Researcher: Which surface of the target, a YokE-like PH domain-containing protein, does this nanobody cover?

Modeller: The edge of a strand, a neighboring helix and nearby loops. All structures and outcomes here are computed predictions, not assay measurements.

Researcher: Numbering runs sequentially along each chain, not by an antibody scheme.

The target is: MNPILTAAKQLLHKEEKILSTLKCSLTGYTITHKVPYPGMLLATNQRLLFFSQYKNTFIAEFDYEKILSIETKRRIFDKKIIFYYEDEYITLGYITSSNVEAFIDLLQRNSKTSTGL

The starting nanobody is: QVQLQESGGGLVQAGGSLRLSCAASGTIFSIIFAGWYRQAPGKERELVAGILRSGSTLYADSVKGRFTISRDNAKNTVYLQMNSLKPEDTAVYYCAVSRRSWFSDLGNADYWGQGTQVTVSS

Modelled complex:
Amino acid sequence: MNPILTAAKQLLHKEEKILSTLKCSLTGYTITHKVPYPGMLLATNQRLLFFSQYKNTFIAEFDYEKILSIETKRRIFDKKIIFYYEDEYITLGYITSSNVEAFIDLLQRNSKTSTGL
Amino acid sequence: QVQLQESGGGLVQAGGSLRLSCAASGTIFSIIFAGWYRQAPGKERELVAGILRSGSTLYADSVKGRFTISRDNAKNTVYLQMNSLKPEDTAVYYCAVSRRSWFSDLGNADYWGQGTQVTVSS
């Protein structure tokens, strides 16, 4: 069992199920002060959770209903997912998981967003 | 704009229990994260327990099974029930809250309490 995934499961509610995971780094202006936090993003049947233990414990919880837009940017060797949450952009970079497209589809289905906004 | 008032600290013998309370007042927006931190003399401040608005909890390994964090949203109050106390739990305990759905260790919470002393004698 991935140690980060094991630690993150303690945050789950009794009937909460993990639908997909993404190994990535999370960056946000106010949420991380522009510092990338490497960790695990968990899409559950209830919410989007990010959990990191790189230098310290960092937890971010995102309500699907408050995700206002989702964009993807592709570079030669890098994919980024950028979503607008409340009043700031959250960037997912350094994605090492192979399920990126399926994860984006799931995130779009669970949020109020359409591609391209 | 938010003021936090801790209470419930004090002196207790090893094996005993204490219940800390943290009441939030002032201009309160939605409190998403609440937590208890502690700092012993000569040591860095550490997260003891955290609770999100969703009810999810996180505990330091050293307190798992002994401490329970809870919140009463109607009273804007966060609690830490501390059972089976050990001398190593002696510290100043700080309540902290954030308006955002995230936390990290020291320095990232929006508002902090003044601290309450917990002393566990053997």

That is our baseline. The first trial mutates serine 101 to phenylalanine and phenylalanine 103 to leucine. In CDR3, their backbones pair with the target's Glu61 and Ile59, respectively. What happens?

Modeller: The pair is computed to be strongly unfavorable, leaving no reliable pose. Either mutation might upset the strand pairing.

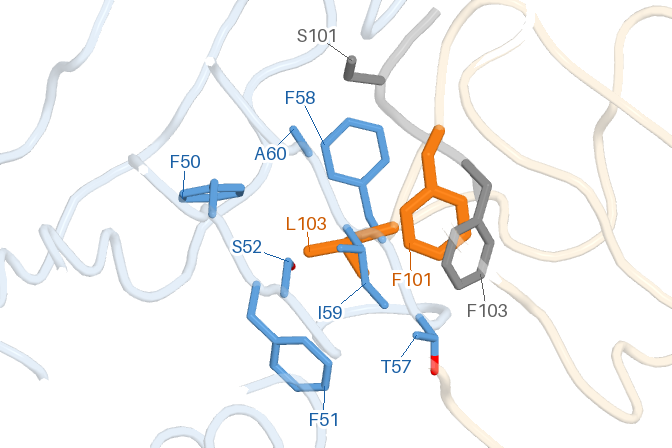
Serine 101 to phenylalanine and phenylalanine 103 to leucine on the earlier pose, old side chains gray and new orange, with target residues including Phe58 and Ile59 blue. In every panel, a dashed line is a polar contact in that particular model; the text goes by what most predictions agree on, which may be fewer bonds.

Researcher: What about isoleucine 32 to phenylalanine and leucine 58 to isoleucine? Ile32, in CDR1, has no lasting contact; Leu58, in CDR2, rests against the target's Gln10.

Modeller: This comes out ahead in the prediction and becomes the baseline. Ile58 keeps that contact, while Phe32 reaches the target's Glu61. The added packing may help, though neither mutation is isolated.

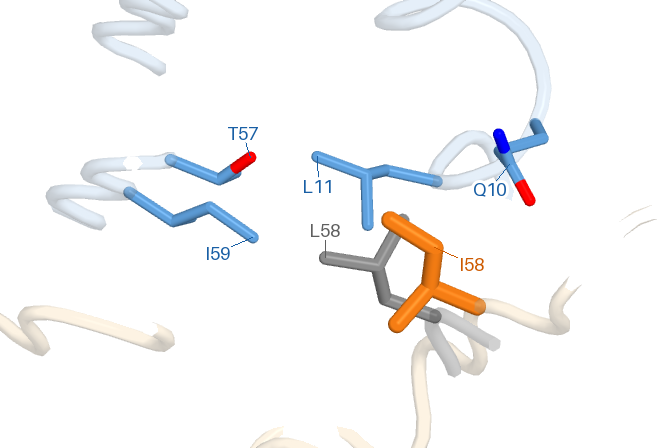
Leucine 58 to isoleucine beside the target's Gln10 and Leu11.

Researcher: And serine 104 to threonine with leucine 106 to glycine? Their backbones now bond to the target's Ile59 and Thr57, respectively, and Leu106 lies against both.

Modeller: They come out behind in the prediction. The pose moves, Thr104 pairs with the target's Thr57 instead, and Gly106 loses contact. Leucine's side chain may hold the loop in register.

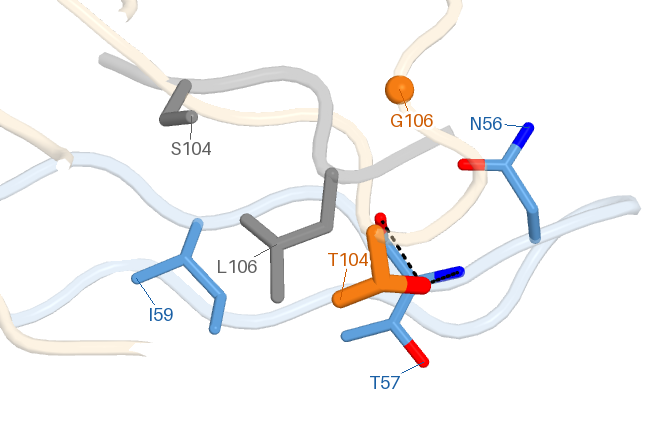
Serine 104 to threonine and leucine 106 to glycine near the target's Thr57 and Ile59.

Researcher: Next are serine 56 to histidine and aspartate 105 to glutamine. Ser56 hydrogen-bonds to the target's His13, Arg47 and Leu11 backbone; Asp105 touches its Phe58.

Modeller: The combination is computed to be very unfavorable, with no dependable pose. A ring probably cannot fit where serine's small hydroxyl bonds, though Gln105 may contribute.

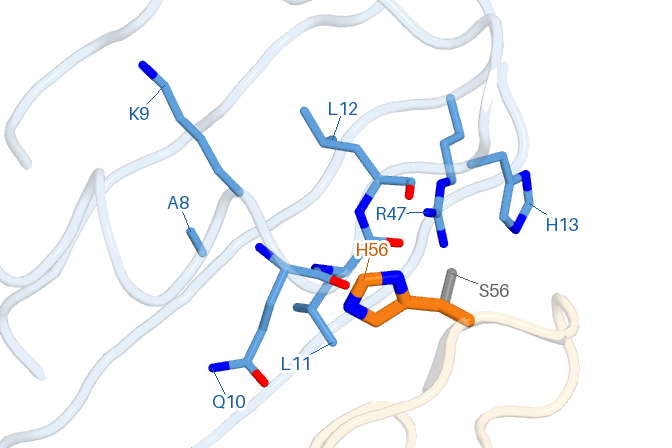
Serine 56 to histidine on the earlier pose, by the target's Leu11, His13 and Arg47.

Researcher: What of serine 54 to histidine with serine 56 to arginine? Both serines bond to the target's His13 and Arg47, and Ser54 also to its Glu61.

Modeller: The variant comes out far behind in the prediction and has no convincing placement. Bulk likely disrupts this polar network, and arginine would bring positive charge toward the target's Arg47.

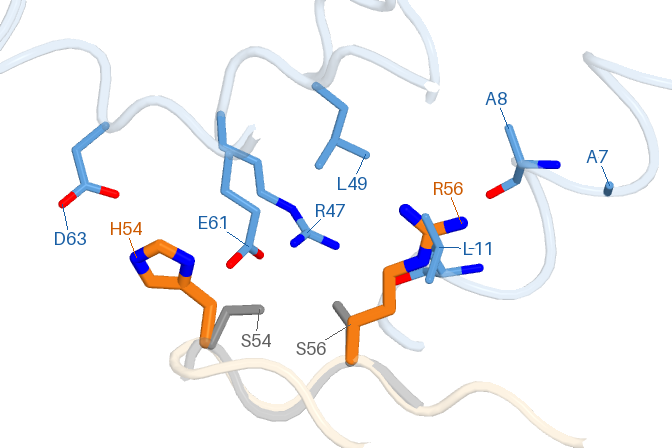
Serine 54 to histidine and serine 56 to arginine on the earlier pose, near the target's Arg47 and Glu61.

Researcher: How about leucine 52 to threonine and leucine 106 to alanine? Leu52 leans on the target's Glu61, Leu106 on its Thr57 and Ile59.

Modeller: Shortening both is computed to be highly unfavorable, and the pose is uncertain. Lost nonpolar packing in both loops is a plausible cause.

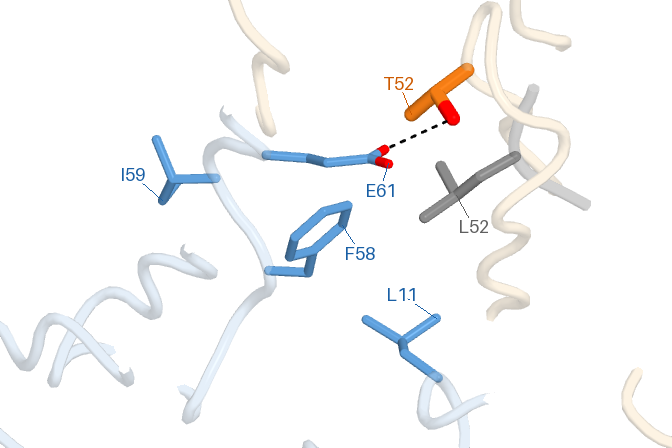
Leucine 52 to threonine near the target's Ile59 and Glu61.

Researcher: Then arginine 99 to threonine and tryptophan 102 to tyrosine? Arg99 has no stable contact. Trp102 sits against the target's Ile31, Ala60, Phe62, Tyr85 and Ile90, now pairing backbones with its Glu61.

Modeller: This is computed to be strongly favorable, and both mutations join the baseline. Tyr102 keeps the backbone bond and much of the packing, and hydrogen-bonds to the target's Glu88. Thr99 makes no lasting contact, so any benefit from it is presumably indirect.

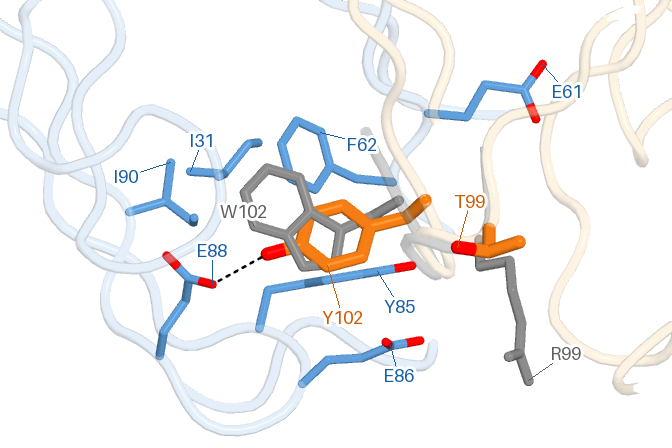
Tryptophan 102 to tyrosine and arginine 99 to threonine, with the target's Phe62, Tyr85 and Glu88.

Researcher: What follows from phenylalanine 32 to arginine and phenylalanine 103 to isoleucine? Phe32 contacts the target's Glu61; Phe103 covers its Thr30, Ile31, Phe58 and Ala60.

Modeller: In the prediction, they come out behind. Arg32 only grazes the target's Glu61 and Glu86, while Ile103 moves toward its Leu26 and Tyr37, keeping Phe58. Flat rings may suit these surfaces better.

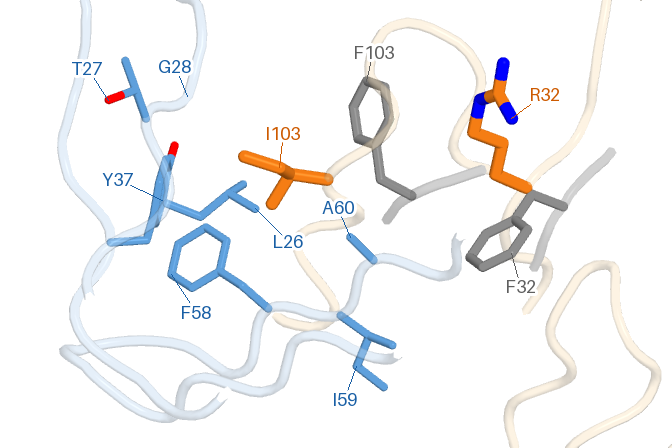
Phenylalanine 32 to arginine and phenylalanine 103 to isoleucine, with the target's Leu26, Tyr37 and Phe58.

Researcher: And the reversions isoleucine 58 to leucine and tyrosine 102 to tryptophan? Ile58 touches the target's Gln10 and Phe51; Tyr102 lies by its Phe62 and Tyr85, bonding to its Glu88.

Modeller: They come out about level in the prediction, so the baseline stays. Leu58 trades the target's Phe51 for Leu11, and Trp102 replaces the side-chain hydrogen bond with wider packing. Either ring seems acceptable, suggesting that Thr99 matters to the earlier gain, although contacts don't explain how.

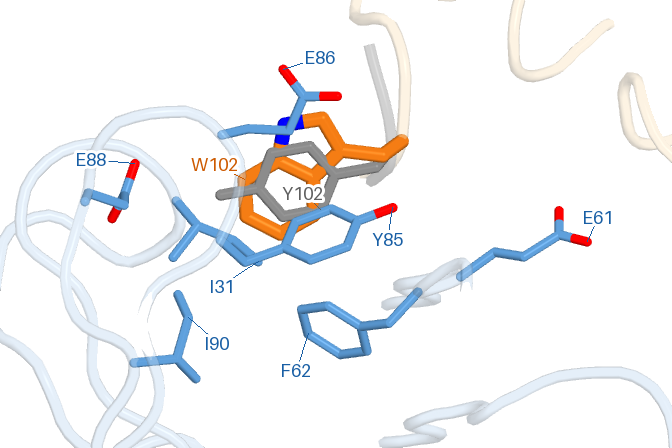
Tyrosine 102 to tryptophan among the target's Phe62, Tyr85 and Ile90.

Researcher: Consider leucine 52 to tyrosine and aspartate 105 to tyrosine. Leu52 now contacts the target's Ile59 and Glu61, and Asp105 hydrogen-bonds to its Asn56.

Modeller: The two are computed to be sharply unfavorable, without a trustworthy pose. The rings may crowd the strand or cost that hydrogen bond.

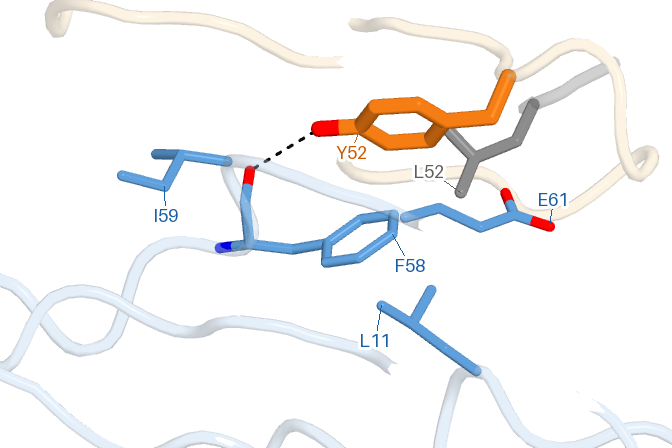
Leucine 52 to tyrosine near the target's Leu11, Ile59 and Glu61.

Researcher: What about glycine 55 to asparagine and serine 104 to arginine? Gly55 brushes the target's His13; Ser104 pairs backbones with its Ile59.

Modeller: That design comes out far behind in the prediction. Both contacts persist, but Ser101 and Tyr102 lose hydrogen bonds to the target's Glu86 and Glu88. The mutated positions' own contacts don't explain the drop.

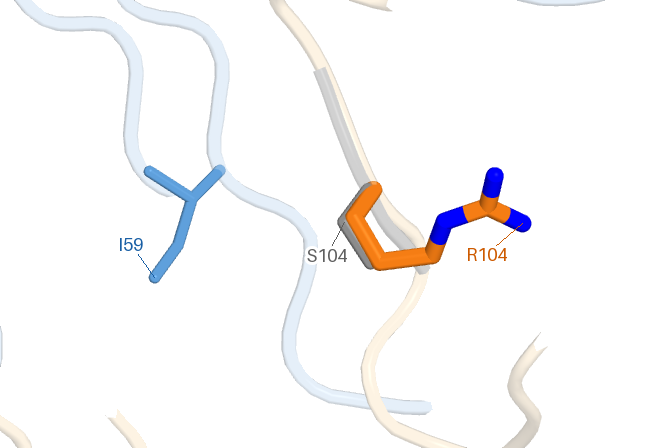
Serine 104 to arginine beside the target's Ile59.

Researcher: And tyrosine 59 to tryptophan with aspartate 105 to glycine? Tyr59 makes a backbone hydrogen bond to the target's Gln10, and Asp105 bonds to its Asn56.

Modeller: These are computed to be heavily unfavorable. Trp59 loses contact, and Gly105 merely skims the target's Thr57. Losing polar anchors in both loops probably loosens the fit.

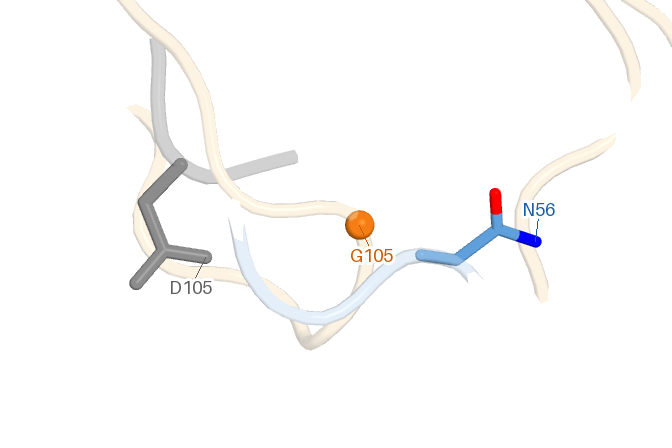
Aspartate 105 to glycine by the target's Asn56.

Researcher: How do leucine 52 to arginine and serine 54 to arginine fare? Both touch the target's Glu61, and Ser54 also bonds to its His13 and Arg47.

Modeller: They come out far behind in the prediction, with no settled pose. Despite the nearby acid, the site likely lacks room for long cations beside the target's Arg47.

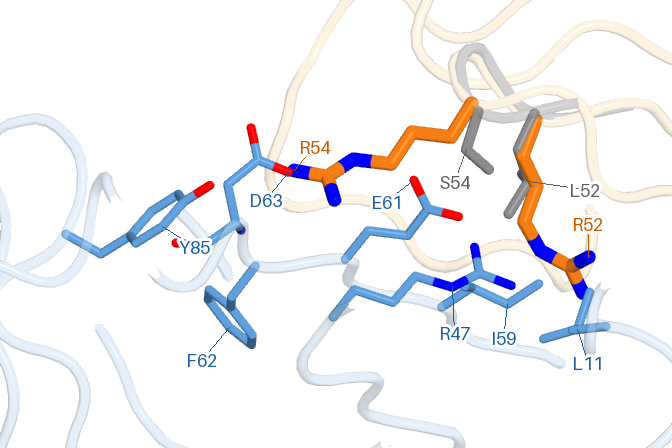
Leucine 52 to arginine and serine 54 to arginine on the earlier pose, near the target's Arg47 and Glu61.

Researcher: What of phenylalanine 32 to tyrosine and serine 101 to arginine? Phe32 rests on the target's Glu61; Ser101 hydrogen-bonds to its Glu86.

Modeller: The change is computed to be markedly unfavorable. Arg101 forms salt bridges with the target's Glu86, Asp87 and Glu88, but the pose shifts, and Tyr32 hardly makes contact. Tyr102 loses its backbone bond to the target's Glu61. Charge pairing apparently cannot compensate for the displaced loop.

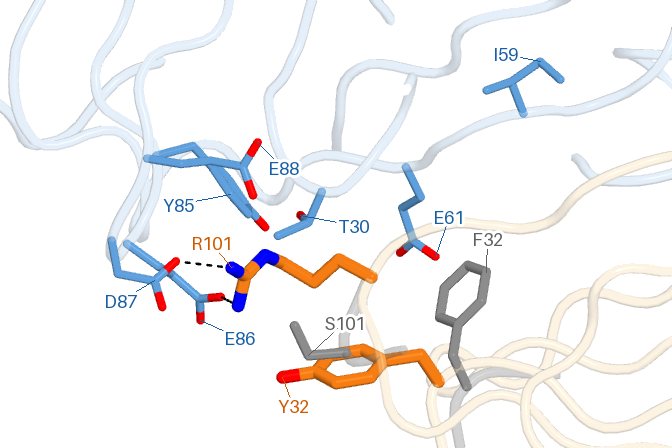
Serine 101 to arginine and phenylalanine 32 to tyrosine, with the target's Glu86, Asp87 and Glu88.

Researcher: Now leucine 52 to phenylalanine and leucine 106 to serine? Both touch the target's Ile59, and Leu106 pairs backbones with its Thr57.

Modeller: Together they come out far behind in the prediction. The nanobody shifts, Phe52 turns to the target's Leu11 and Phe58, and Ser106 disengages. Every smaller residue tried at 106 accompanies a setback, suggesting leucine's packing matters.

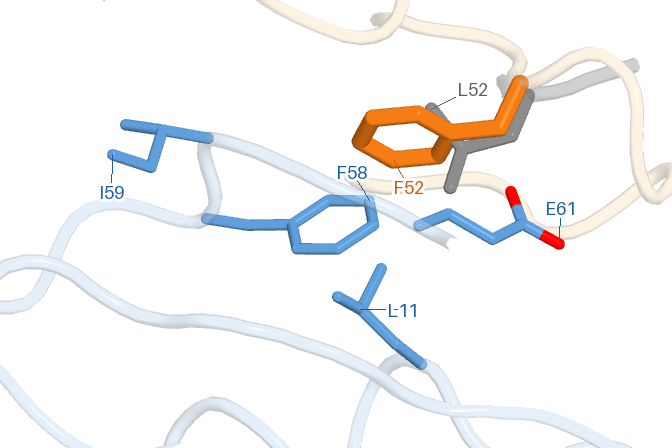
Leucine 52 to phenylalanine near the target's Leu11 and Phe58.

Researcher: And phenylalanine 29 to serine with phenylalanine 103 to tyrosine? Phe29, in CDR1, has no regular contact; Phe103 covers the target's Thr30, Ile31, Phe58 and Ala60.

Modeller: This pair is computed to be favorable and becomes the baseline. Tyr103 keeps those contacts except Thr30, and Ser29 stays off the target. The contacts don't explain the gain or say which mutation supplies it.

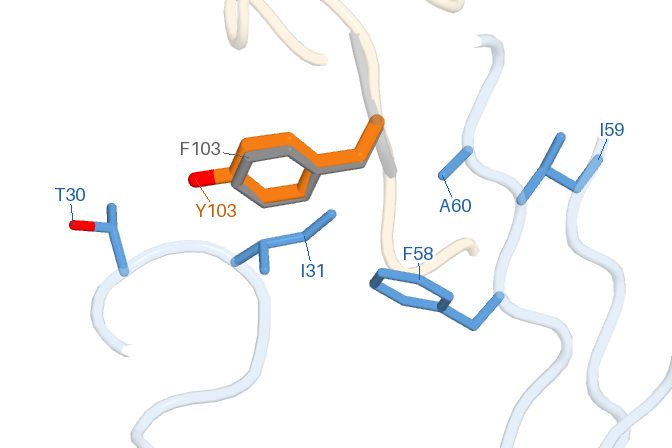
Phenylalanine 103 to tyrosine against the target's Ile31, Phe58 and Ala60.

Researcher: What about tyrosine 102 to leucine and tyrosine 103 to arginine? Both touch the target's Ile31; Tyr102 also pairs with its Glu61, and Tyr103 covers its Phe58 and Ala60.

Modeller: The variant comes out far behind in the prediction. Leu102 keeps some packing but loses the backbone bond, and Arg103 touches only the target's Thr30. This hydrophobic patch seems to need rings.

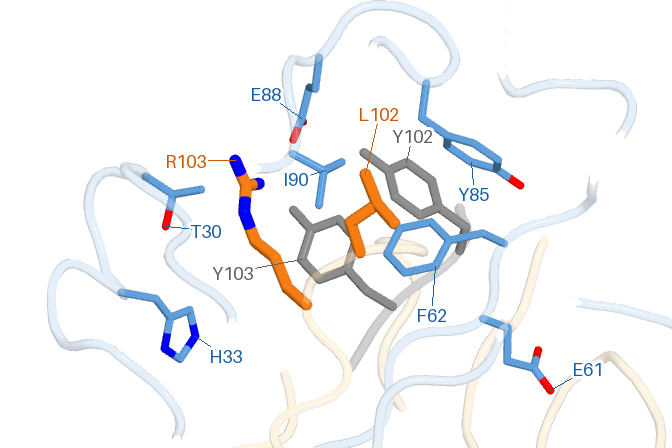
Tyrosine 102 to leucine and tyrosine 103 to arginine, with the target's Thr30, Phe62 and Tyr85.

Researcher: And leucine 52 to phenylalanine with tyrosine 102 to phenylalanine? Leu52 contacts the target's Ile59 and Glu61; Tyr102 its Ile31, Glu61, Phe62, Tyr85 and Glu86.

Modeller: They are computed to be strongly unfavorable. Phe102 preserves those contacts, but Phe52 moves toward the target's Leu11, and Ser54 loses its bond to the target's Glu61. That loss occurs in both Phe52 variants, making it the likelier culprit.

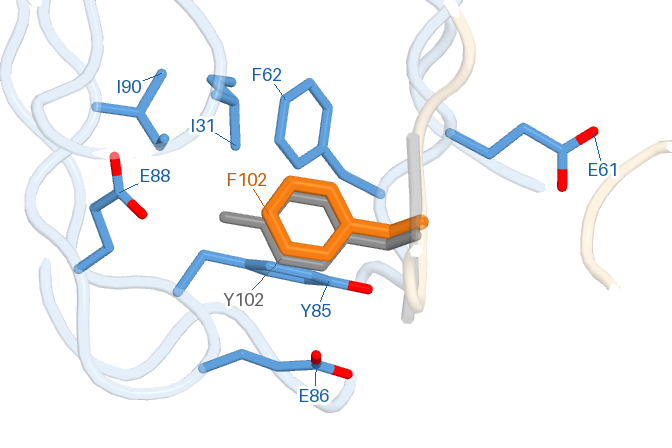
Tyrosine 102 to phenylalanine among the target's Ile31, Phe62 and Tyr85.

Researcher: Which design is best overall?

Modeller: The baseline carrying Ser29, Phe32, Ile58, Thr99, Tyr102 and Tyr103. It comes out far ahead of the start in the prediction, with a confidently modelled interface.

Its sequence is: QVQLQESGGGLVQAGGSLRLSCAASGTISSIFFAGWYRQAPGKERELVAGILRSGSTIYADSVKGRFTISRDNAKNTVYLQMNSLKPEDTAVYYCAVSTRSYYSDLGNADYWGQGTQVTVSS

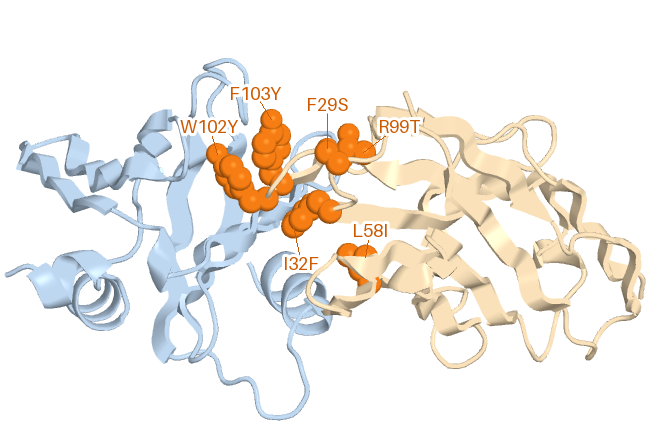
The final complex, target pale blue and binder pale orange, with side chains that differ from the start as orange spheres.

Researcher: So what does this target want from a binder?

Modeller: The predictions favor a CDR3 running along the target's strand, with binder positions 102, 104 and 106 pairing backbones with its Glu61, Ile59 and Thr57. On the binder, they favor tyrosine or tryptophan at 102, an aromatic at 103, leucine at 52 and 106, and phenylalanine at 32. Small serines at 54 and 56 suit the target's His13 and Arg47, while the binder's Tyr59, Ser101 and Asp105 supply further hydrogen bonds.

Since the mutations come in pairs, single-position preferences remain inferences. Still, the predictions argue against enlarging the binder's CDR2 serines, replacing its Leu52, trimming its Leu106, or adding arginines just because the target has acids nearby.